Engineer: The target is the calponin-homology domain of Dictyostelium discoideum protein DDB_G0272472: MKALDVLLQWLKDQTAGYEGVNIKDFTSSWYDGIAYLALVHRFKPSLIGDWKSFPKNDRVANYKLAFSLAEKHLGVTAFIDADDLAQLPSMERLSNITYLSEFFKVMK

The starting design is an 89-residue minibinder: MSKKIKKKFKEVRKNMKNPEIGYLAIYFLKKYENYDPSFLEELREAYLESPEAALEFLRSHGYEFIAEELDPENIKELVEAIENILKLR

Here is the predicted structure of the unmutated complex.
């Protein structure tokens, strides 16, 4: 089994049950920024609060909040510029794998 | 990231075959530059032996996910990007 298959399955497992999140890849599934918020919530729900009522409709705001909370509270290095991401049609695969592997290291 | 480093980062990315490697360089710099700069030097030294040695260095230091996505050209670009950004400081 490839290491990335393990990472992808882990991401699916961690976000299972989160309304609005359906992880299928390392690119398009992350476009709206909601999946990052789900990972943060999975780690410590109080950082986000009630998932259903939390506003998630602004992708740039989702990126900025998730990256900030993950850096402060999980120690996940924030290296991707959220405003640059807003100008892309999807996440860059390598950048996202790098970022998500940090979650894997600190949450497993 | 300072305004000067942001400007150089844009210049470095512009000339890369794989612009995604630019963000990876920033990642390693942010993580190790002040905390464990010997990591960056060891990565460079491994690359100078061979691209394959650099990939094995990454795998042995907890970066197997990243190493799985890289090839010798990508690792060359990574090492060069790190060095180019460091020269600005």
């Amino acid at each position: 089994m490839k290491a990335l298959d393990v990472l992808l399955q882990w991401l699916k497992d961690q976000t299972a049950g989160y309304e609005g999140v359906n992880i299928k890849d390392f690119t398009s599934s992350w476009y709206d920024g909601i999946a990052y918020l789900a990972l943060v919530h999975r780690f410590k729900p109080s950082l986000i609060g009630d998932w259903k009522s939390f506003p998630k409709n602004d992708r740039v705001a989702n990126y900025k909040l998730a990256f900030s909370l993950a850096e402060k509270h999980l120690g996940v290095t924030a290296f991707i510029d959220a405003d640059d991401l807003a100008q892309l049609p999807s996440m860059e695969r390598l950048s996202n794998i790098t970022y998500l592997s940090e979650f894997f290291k600190v949450m497993k | 990231m300072s305004k000067k480093i942001k400007k150089k980062f844009k210049e470095v990315r512009k000339n890369m075959k794989n612009p995604e490697i630019g963000y990876l360089a920033i990642y390693f710099l942010k993580k190790y530059e002040n905390y464990d700069p010997s990591f960056l030097e060891e990565l460079r030294e491994a690359y100078l032996e061979s691209p394959e040695a650099a990939l094995e260095f990454l795998r042995s230091h907890g970066y197997e996910f990243i190493a799985e996505e890289l090839d010798p050209e990508n690792i060359k670009e990574l090492v060069e990007a790190i060095e180019n950004i460091l020269k600005l400081r």

How does it sit?

Analyst: All structures and outcomes here are computed predictions, not laboratory measurements. Binder helix 2 lays Tyr23, Tyr27 and Lys30 against target Phe79, with Glu20 beside target Glu92 and Leu94. From binder helix 5, Phe65 nestles among target Ala3, Leu4, Leu7, Ser101 and Phe104, while Glu69 pairs with target Arg93.

Engineer: What does Tyr27His + Glu69Arg do to the binder?

Analyst: Tyr27 touches target Thr77, Phe79 and Thr98 and hydrogen-bonds to Glu102; Glu69 meets target Leu4 and Ile97 as well as Arg93. The design comes out far behind in the prediction. His27 keeps only target Phe79 and Thr98, and Arg69 puts positive charge beside target Arg93. Lost packing and repulsion may both contribute.

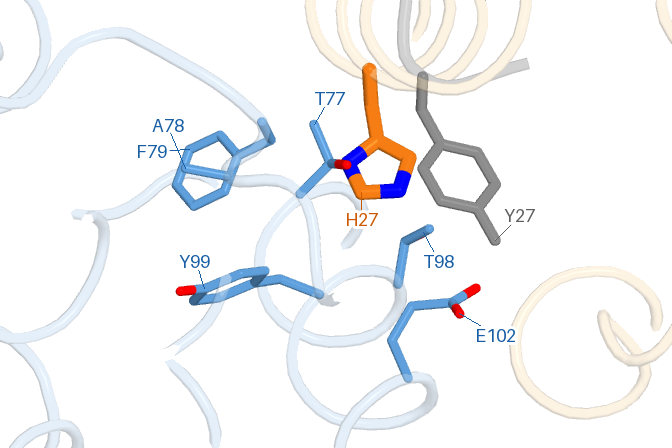
Tyr27His near target Thr77, Phe79, Thr98 and Glu102, with the old side chain gray, the new orange and target residues blue. The close-ups each come from a single predicted structure, whose polar contacts are dashed; only those that persist from model to model count as bonds in the text.

Engineer: And Tyr23Lys + Tyr27Arg?

Analyst: Both tyrosines rest on target Phe79, and Tyr23 also touches target Ile80 and hydrogen-bonds to Asp84. The predicted effect is strongly negative. The binder cannot be placed reliably, so lost aromatic packing is only a possible explanation.

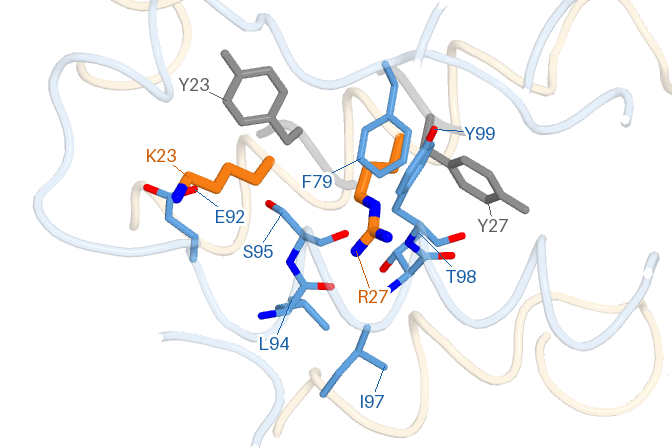
Tyr23Lys + Tyr27Arg, overlaid on the earlier pose, near target Phe79, Glu92 and Thr98.

Engineer: What about Lys30Phe + Glu69Gln?

Analyst: Lys30 lies along target Thr77 and Phe79 and hydrogen-bonds to the Ala78 backbone; Glu69 forms a salt bridge with target Arg93. This pair falls far behind in the prediction. Phe30 retains just target Thr77, while Gln69 trades the salt bridge for a hydrogen bond. Either loss could matter.

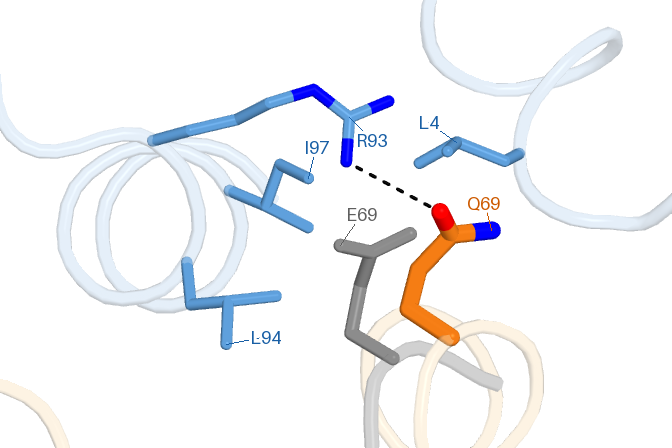
Glu69Gln beside target Leu4, Arg93, Leu94 and Ile97.

Engineer: How does Tyr27Phe fare?

Analyst: It removes the hydroxyl that bonds to target Glu102. The design comes out ahead in the prediction and becomes the incumbent, the base for further substitutions. Phe27 still covers target Thr77, Phe79, Thr98 and Glu102, suggesting that the ring matters and the hydroxyl does not repay the cost of shedding water.

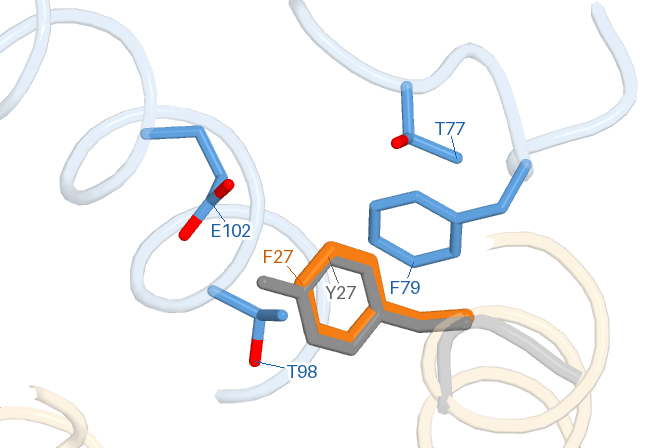
Tyr27Phe among target Thr77, Phe79, Thr98 and Glu102.

Engineer: What happens with Arg13Lys + Phe27Ser?

Analyst: Arg13, on binder helix 1, pairs with target Glu92, and Phe27 covers the patch just described. The predicted effect is large and negative. Lys13 finds no lasting partner, and Ser27 reaches only target Phe79. Serine is probably too small, though the two substitutions cannot be separated.

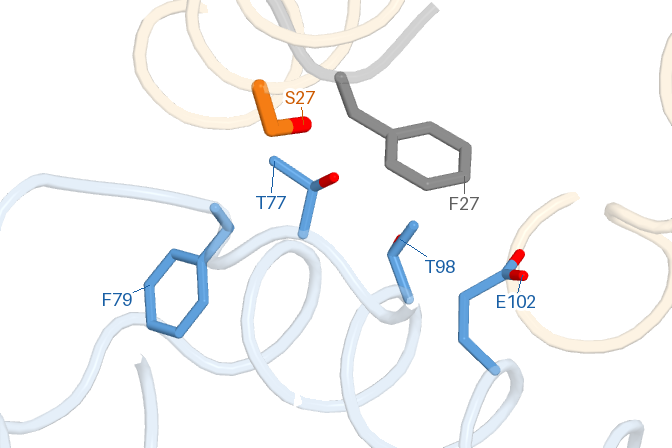
Phe27Ser with target Thr77, Phe79, Thr98 and Glu102.

Engineer: And Tyr63Arg + Glu69Asp?

Analyst: Tyr63, in a binder loop, grazes target Glu102 and Lys105; Glu69 spans target Leu4, Ile97 and Arg93. The prediction puts this far behind. Arg63 pairs with target Glu102 but approaches the positive Lys105. Asp69 keeps its salt bridge, exchanging target Leu4 and Ile97 for Leu94. Repulsion or shorter reach could be responsible.

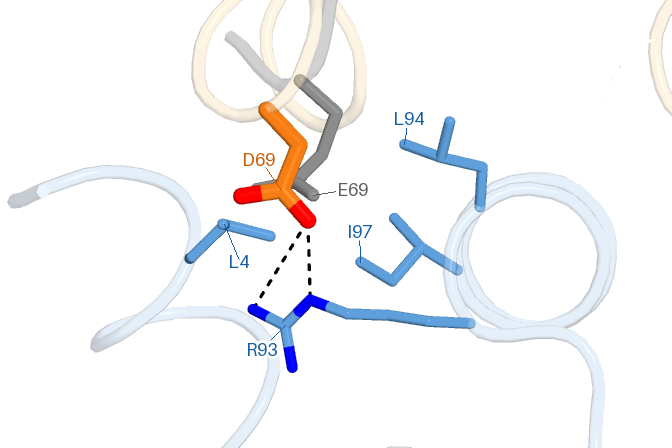
Glu69Asp near target Leu4, Arg93, Leu94 and Ile97.

Engineer: What does Ile21Leu do?

Analyst: Ile21, on binder helix 2, only brushes target Leu94. The design comes out level in the prediction and is not kept. Leu21 is equally peripheral, which probably explains the tolerance.

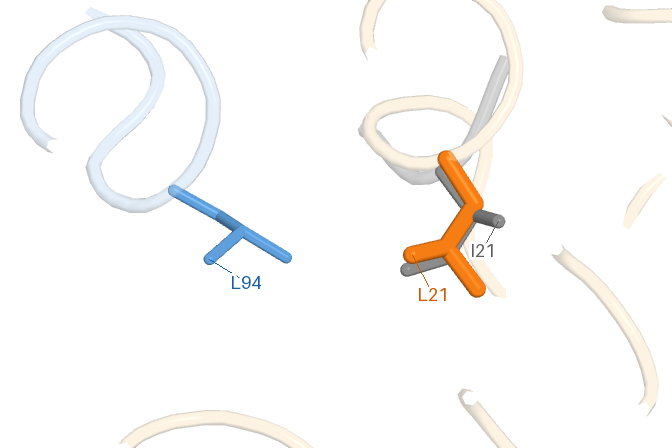
Ile21Leu beside target Leu94.

Engineer: How about Lys31Tyr + Phe65Ile?

Analyst: Lys31 pairs with target Glu102 near Lys105, and Phe65 sits between the target's first and last helices. The predicted effect is negative. Tyr31 loses the salt bridge and merely skims target Thr77, while Ile65 retains only target Ala3 and Leu7. Binder Glu68 also lets go of target Lys2 and Leu4. Both lost charge pairing and poorer filling are plausible causes.

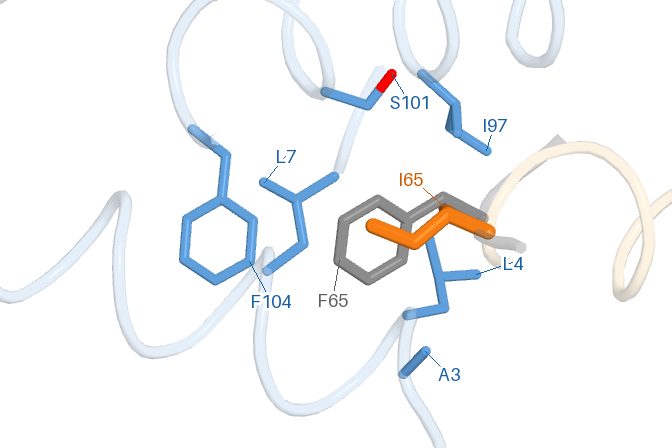
Phe65Ile among target Ala3, Leu4, Leu7, Ser101 and Phe104.

Engineer: And Lys6Asn + Glu69Met?

Analyst: Lys6, on binder helix 1, forms a salt bridge with target Asp81, as Glu69 does with target Arg93. The predicted effect is neutral, so the incumbent stays. Both bridges vanish, but Met69 lies against target Arg93, Leu94 and Ile97. Perhaps that packing compensates, or the bridges contribute little.

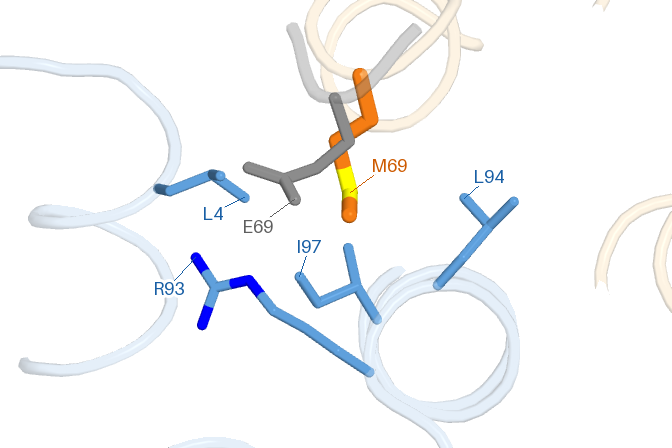
Glu69Met with target Leu4, Arg93, Leu94 and Ile97.

Engineer: What comes of Glu20Lys + Phe27Tyr?

Analyst: Glu20 sits against the like-charged target Glu92 and hydrogen-bonds to the Leu94 backbone; Phe27 covers the patch around target Phe79. This design comes out behind in the prediction. Lys20 keeps the packing without the backbone bond, Tyr27 bonds to target Glu102 again, and binder Arg13 loses its salt bridge. Undoing Tyr27Phe could explain the decline, leaving lysine's role uncertain.

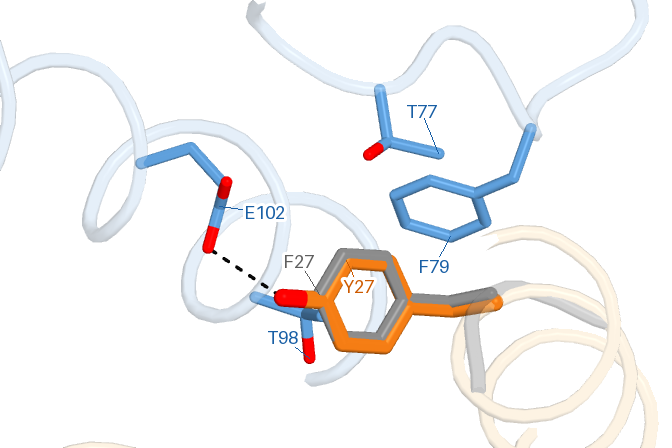
Phe27Tyr near target Thr77, Phe79, Thr98 and Glu102.

Engineer: What about Tyr23Ala?

Analyst: Tyr23 contacts target Phe79, Ile80 and Asp84. The prediction is essentially unchanged, and the incumbent stands. Ala23 hardly reaches target Phe79 and Ser95, so the tyrosine apparently adds little overall despite its contacts.

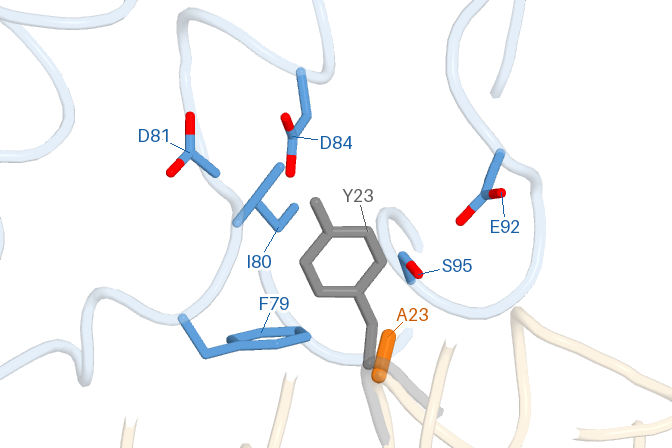
Tyr23Ala near target Phe79, Ile80, Asp84 and Ser95.

Engineer: And Phe27Asp?

Analyst: The ring spans target Thr77, Phe79, Thr98 and Glu102. Replacing it has a strongly negative predicted effect. Asp27 touches target Phe79 and hydrogen-bonds to Ser95, but loses the other contacts. A short, charged side chain seems a poor substitute for a broad nonpolar face.

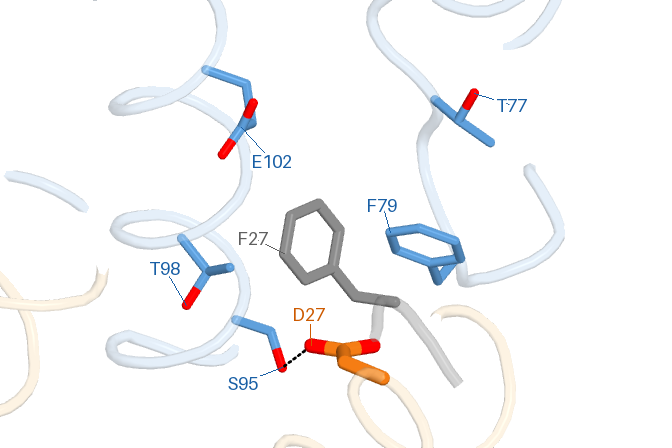
Phe27Asp with target Thr77, Phe79, Ser95, Thr98 and Glu102.

Engineer: How does Glu20Ala + Ile66Val fare?

Analyst: Glu20 lies against target Glu92 and Leu94, and Ile66, on binder helix 5, against target Thr98. The predicted effect is positive, and both substitutions join Phe27 in the incumbent. Ala20 and Val66 preserve that packing; binder Tyr63 gains a hydrogen bond to target Lys105, while binder Arg13 loses its salt bridge. Relief of repulsion from target Glu92 is plausible, but valine may contribute too.

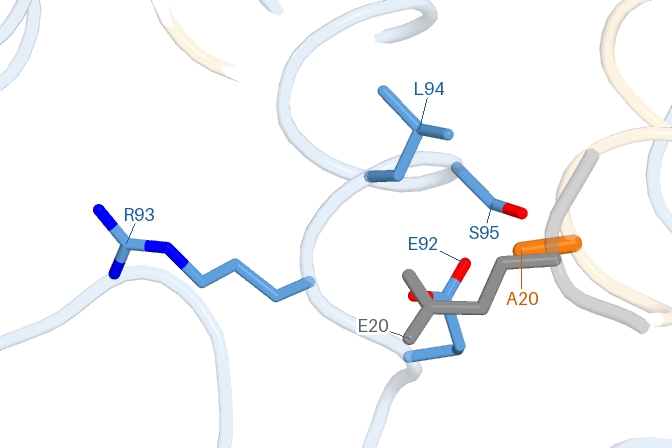
Glu20Ala beside target Glu92, Arg93, Leu94 and Ser95.

Engineer: What does Ile26Leu do?

Analyst: Ile26, on binder helix 2, scarcely meets target Phe79. The design comes out even in the prediction and is not adopted. Leu26 does settle against that ring, apparently without enough benefit to register.

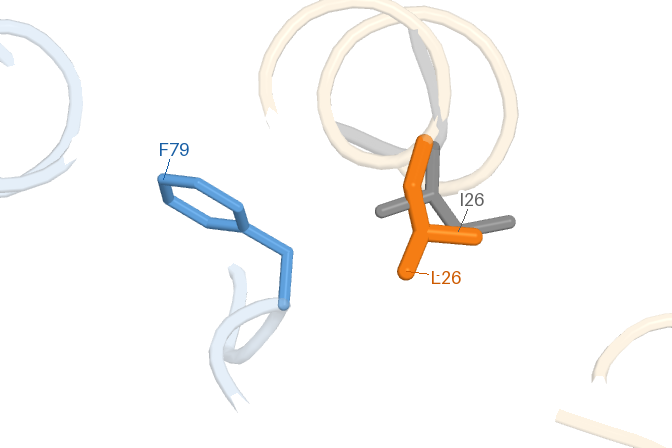
Ile26Leu beside target Phe79.

Engineer: And Ala20Glu + Gly62Arg?

Analyst: Ala20 touches target Glu92 and Leu94, and the backbone of binder loop residue Gly62 hydrogen-bonds to target Lys105. The pair lands far behind in the prediction. That bond survives, but Arg62 presses against target Lys105 and Glu20 again neighbors target Glu92. Either like-charge pairing could be costly.

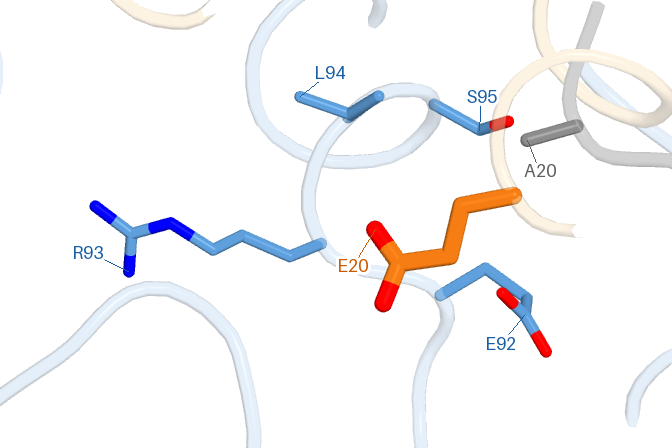
Ala20Glu near target Glu92, Arg93, Leu94 and Ser95.

Engineer: What happens with Phe27Gln?

Analyst: Phe27 still reaches target Thr77, Phe79, Thr98 and Glu102. The predicted effect is sharply negative. Gln27 holds only target Phe79 and Thr98, as histidine did, and binder Tyr23 and Lys30 lose polar links to target Asp84 and Glu71, respectively. Covering this patch appears to take a six-membered aromatic ring.

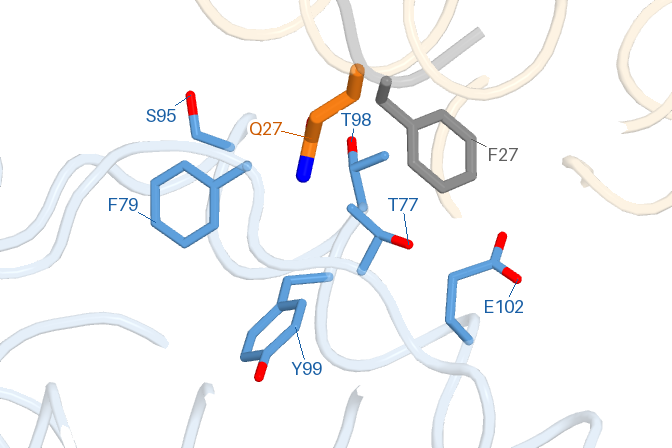
Phe27Gln among target Thr77, Phe79, Thr98 and Glu102.

Engineer: How about Ala20Leu?

Analyst: Alanine's methyl group rests on target Glu92 and Leu94. Leucine comes out far behind in the prediction. It keeps target Glu92 but loses Leu94, and binder Tyr63 loses its bond to target Lys105. The branched side chain may fit poorly where alanine, or flexible glutamate and lysine, can reach target Leu94.

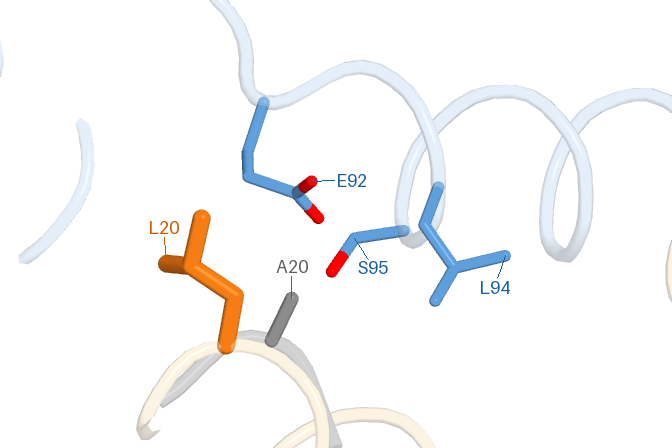
Ala20Leu with target Glu92, Leu94 and Ser95.

Engineer: And Tyr23Arg + Ile26Leu?

Analyst: Tyr23 contacts target Phe79, Ile80 and Asp84, while Ile26 grazes target Phe79. This design comes out ahead in the prediction and becomes the incumbent. Both new side chains lie against target Phe79, and Arg23 adds a salt bridge to target Glu92 and a hydrogen bond to Ser95. Since Ile26Leu alone is neutral, arginine probably drives the gain, possibly with leucine's help. The earlier lysine at 23 is no fair comparison, because that design also lacks the ring at 27.

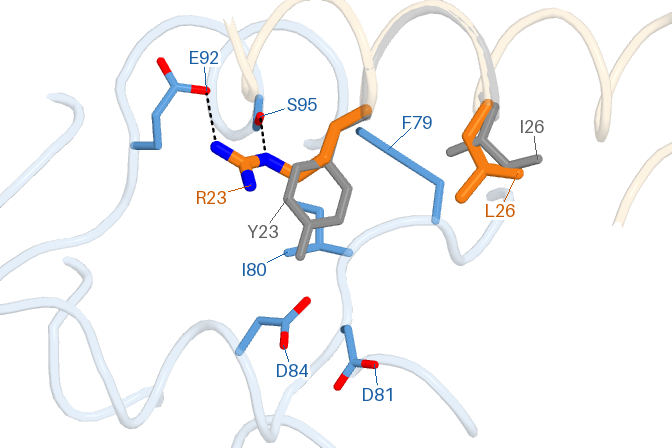
Tyr23Arg + Ile26Leu near target Phe79, Asp84, Glu92 and Ser95.

Engineer: Which design is best overall?

Analyst: Glu20Ala + Tyr23Arg + Ile26Leu + Tyr27Phe + Ile66Val comes out far ahead of the start in the prediction, with a confidently modelled interface: MSKKIKKKFKEVRKNMKNPAIGRLALFFLKKYENYDPSFLEELREAYLESPEAALEFLRSHGYEFVAEELDPENIKELVEAIENILKLR

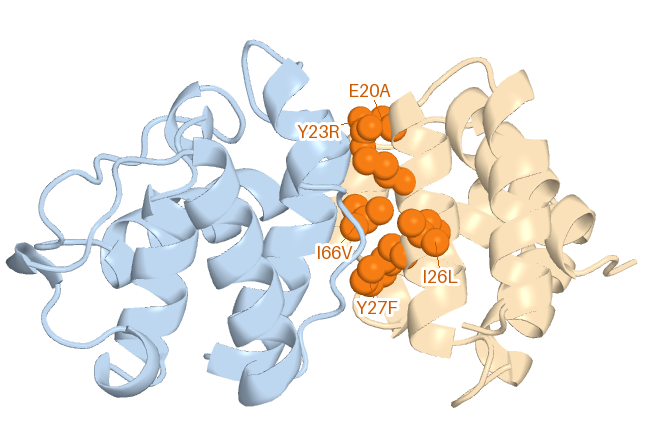
The final complex, with the target pale blue, the binder pale orange and side chains that differ from the start as orange spheres.

Engineer: What does this target want from a binder?

Analyst: The predictions most clearly favor phenylalanine at binder position 27, across target Thr77, Phe79, Thr98 and Glu102. Near target Glu92 they favor a small, neutral alanine at binder position 20 and arginine at 23. On evidence from paired substitutions only, they also favor keeping binder Phe65 in its largely nonpolar site, Lys30 along target Phe79 and Lys31 by target Glu102. Binder position 69 seems to accept glutamate or methionine, both reaching target Arg93 and Ile97.

The predictions disfavor small or strongly polar replacements for the binder's ring at 27 and leucine at 20. Less certainly, they also disfavor introducing like charges beside target Glu92, Arg93 or Lys105.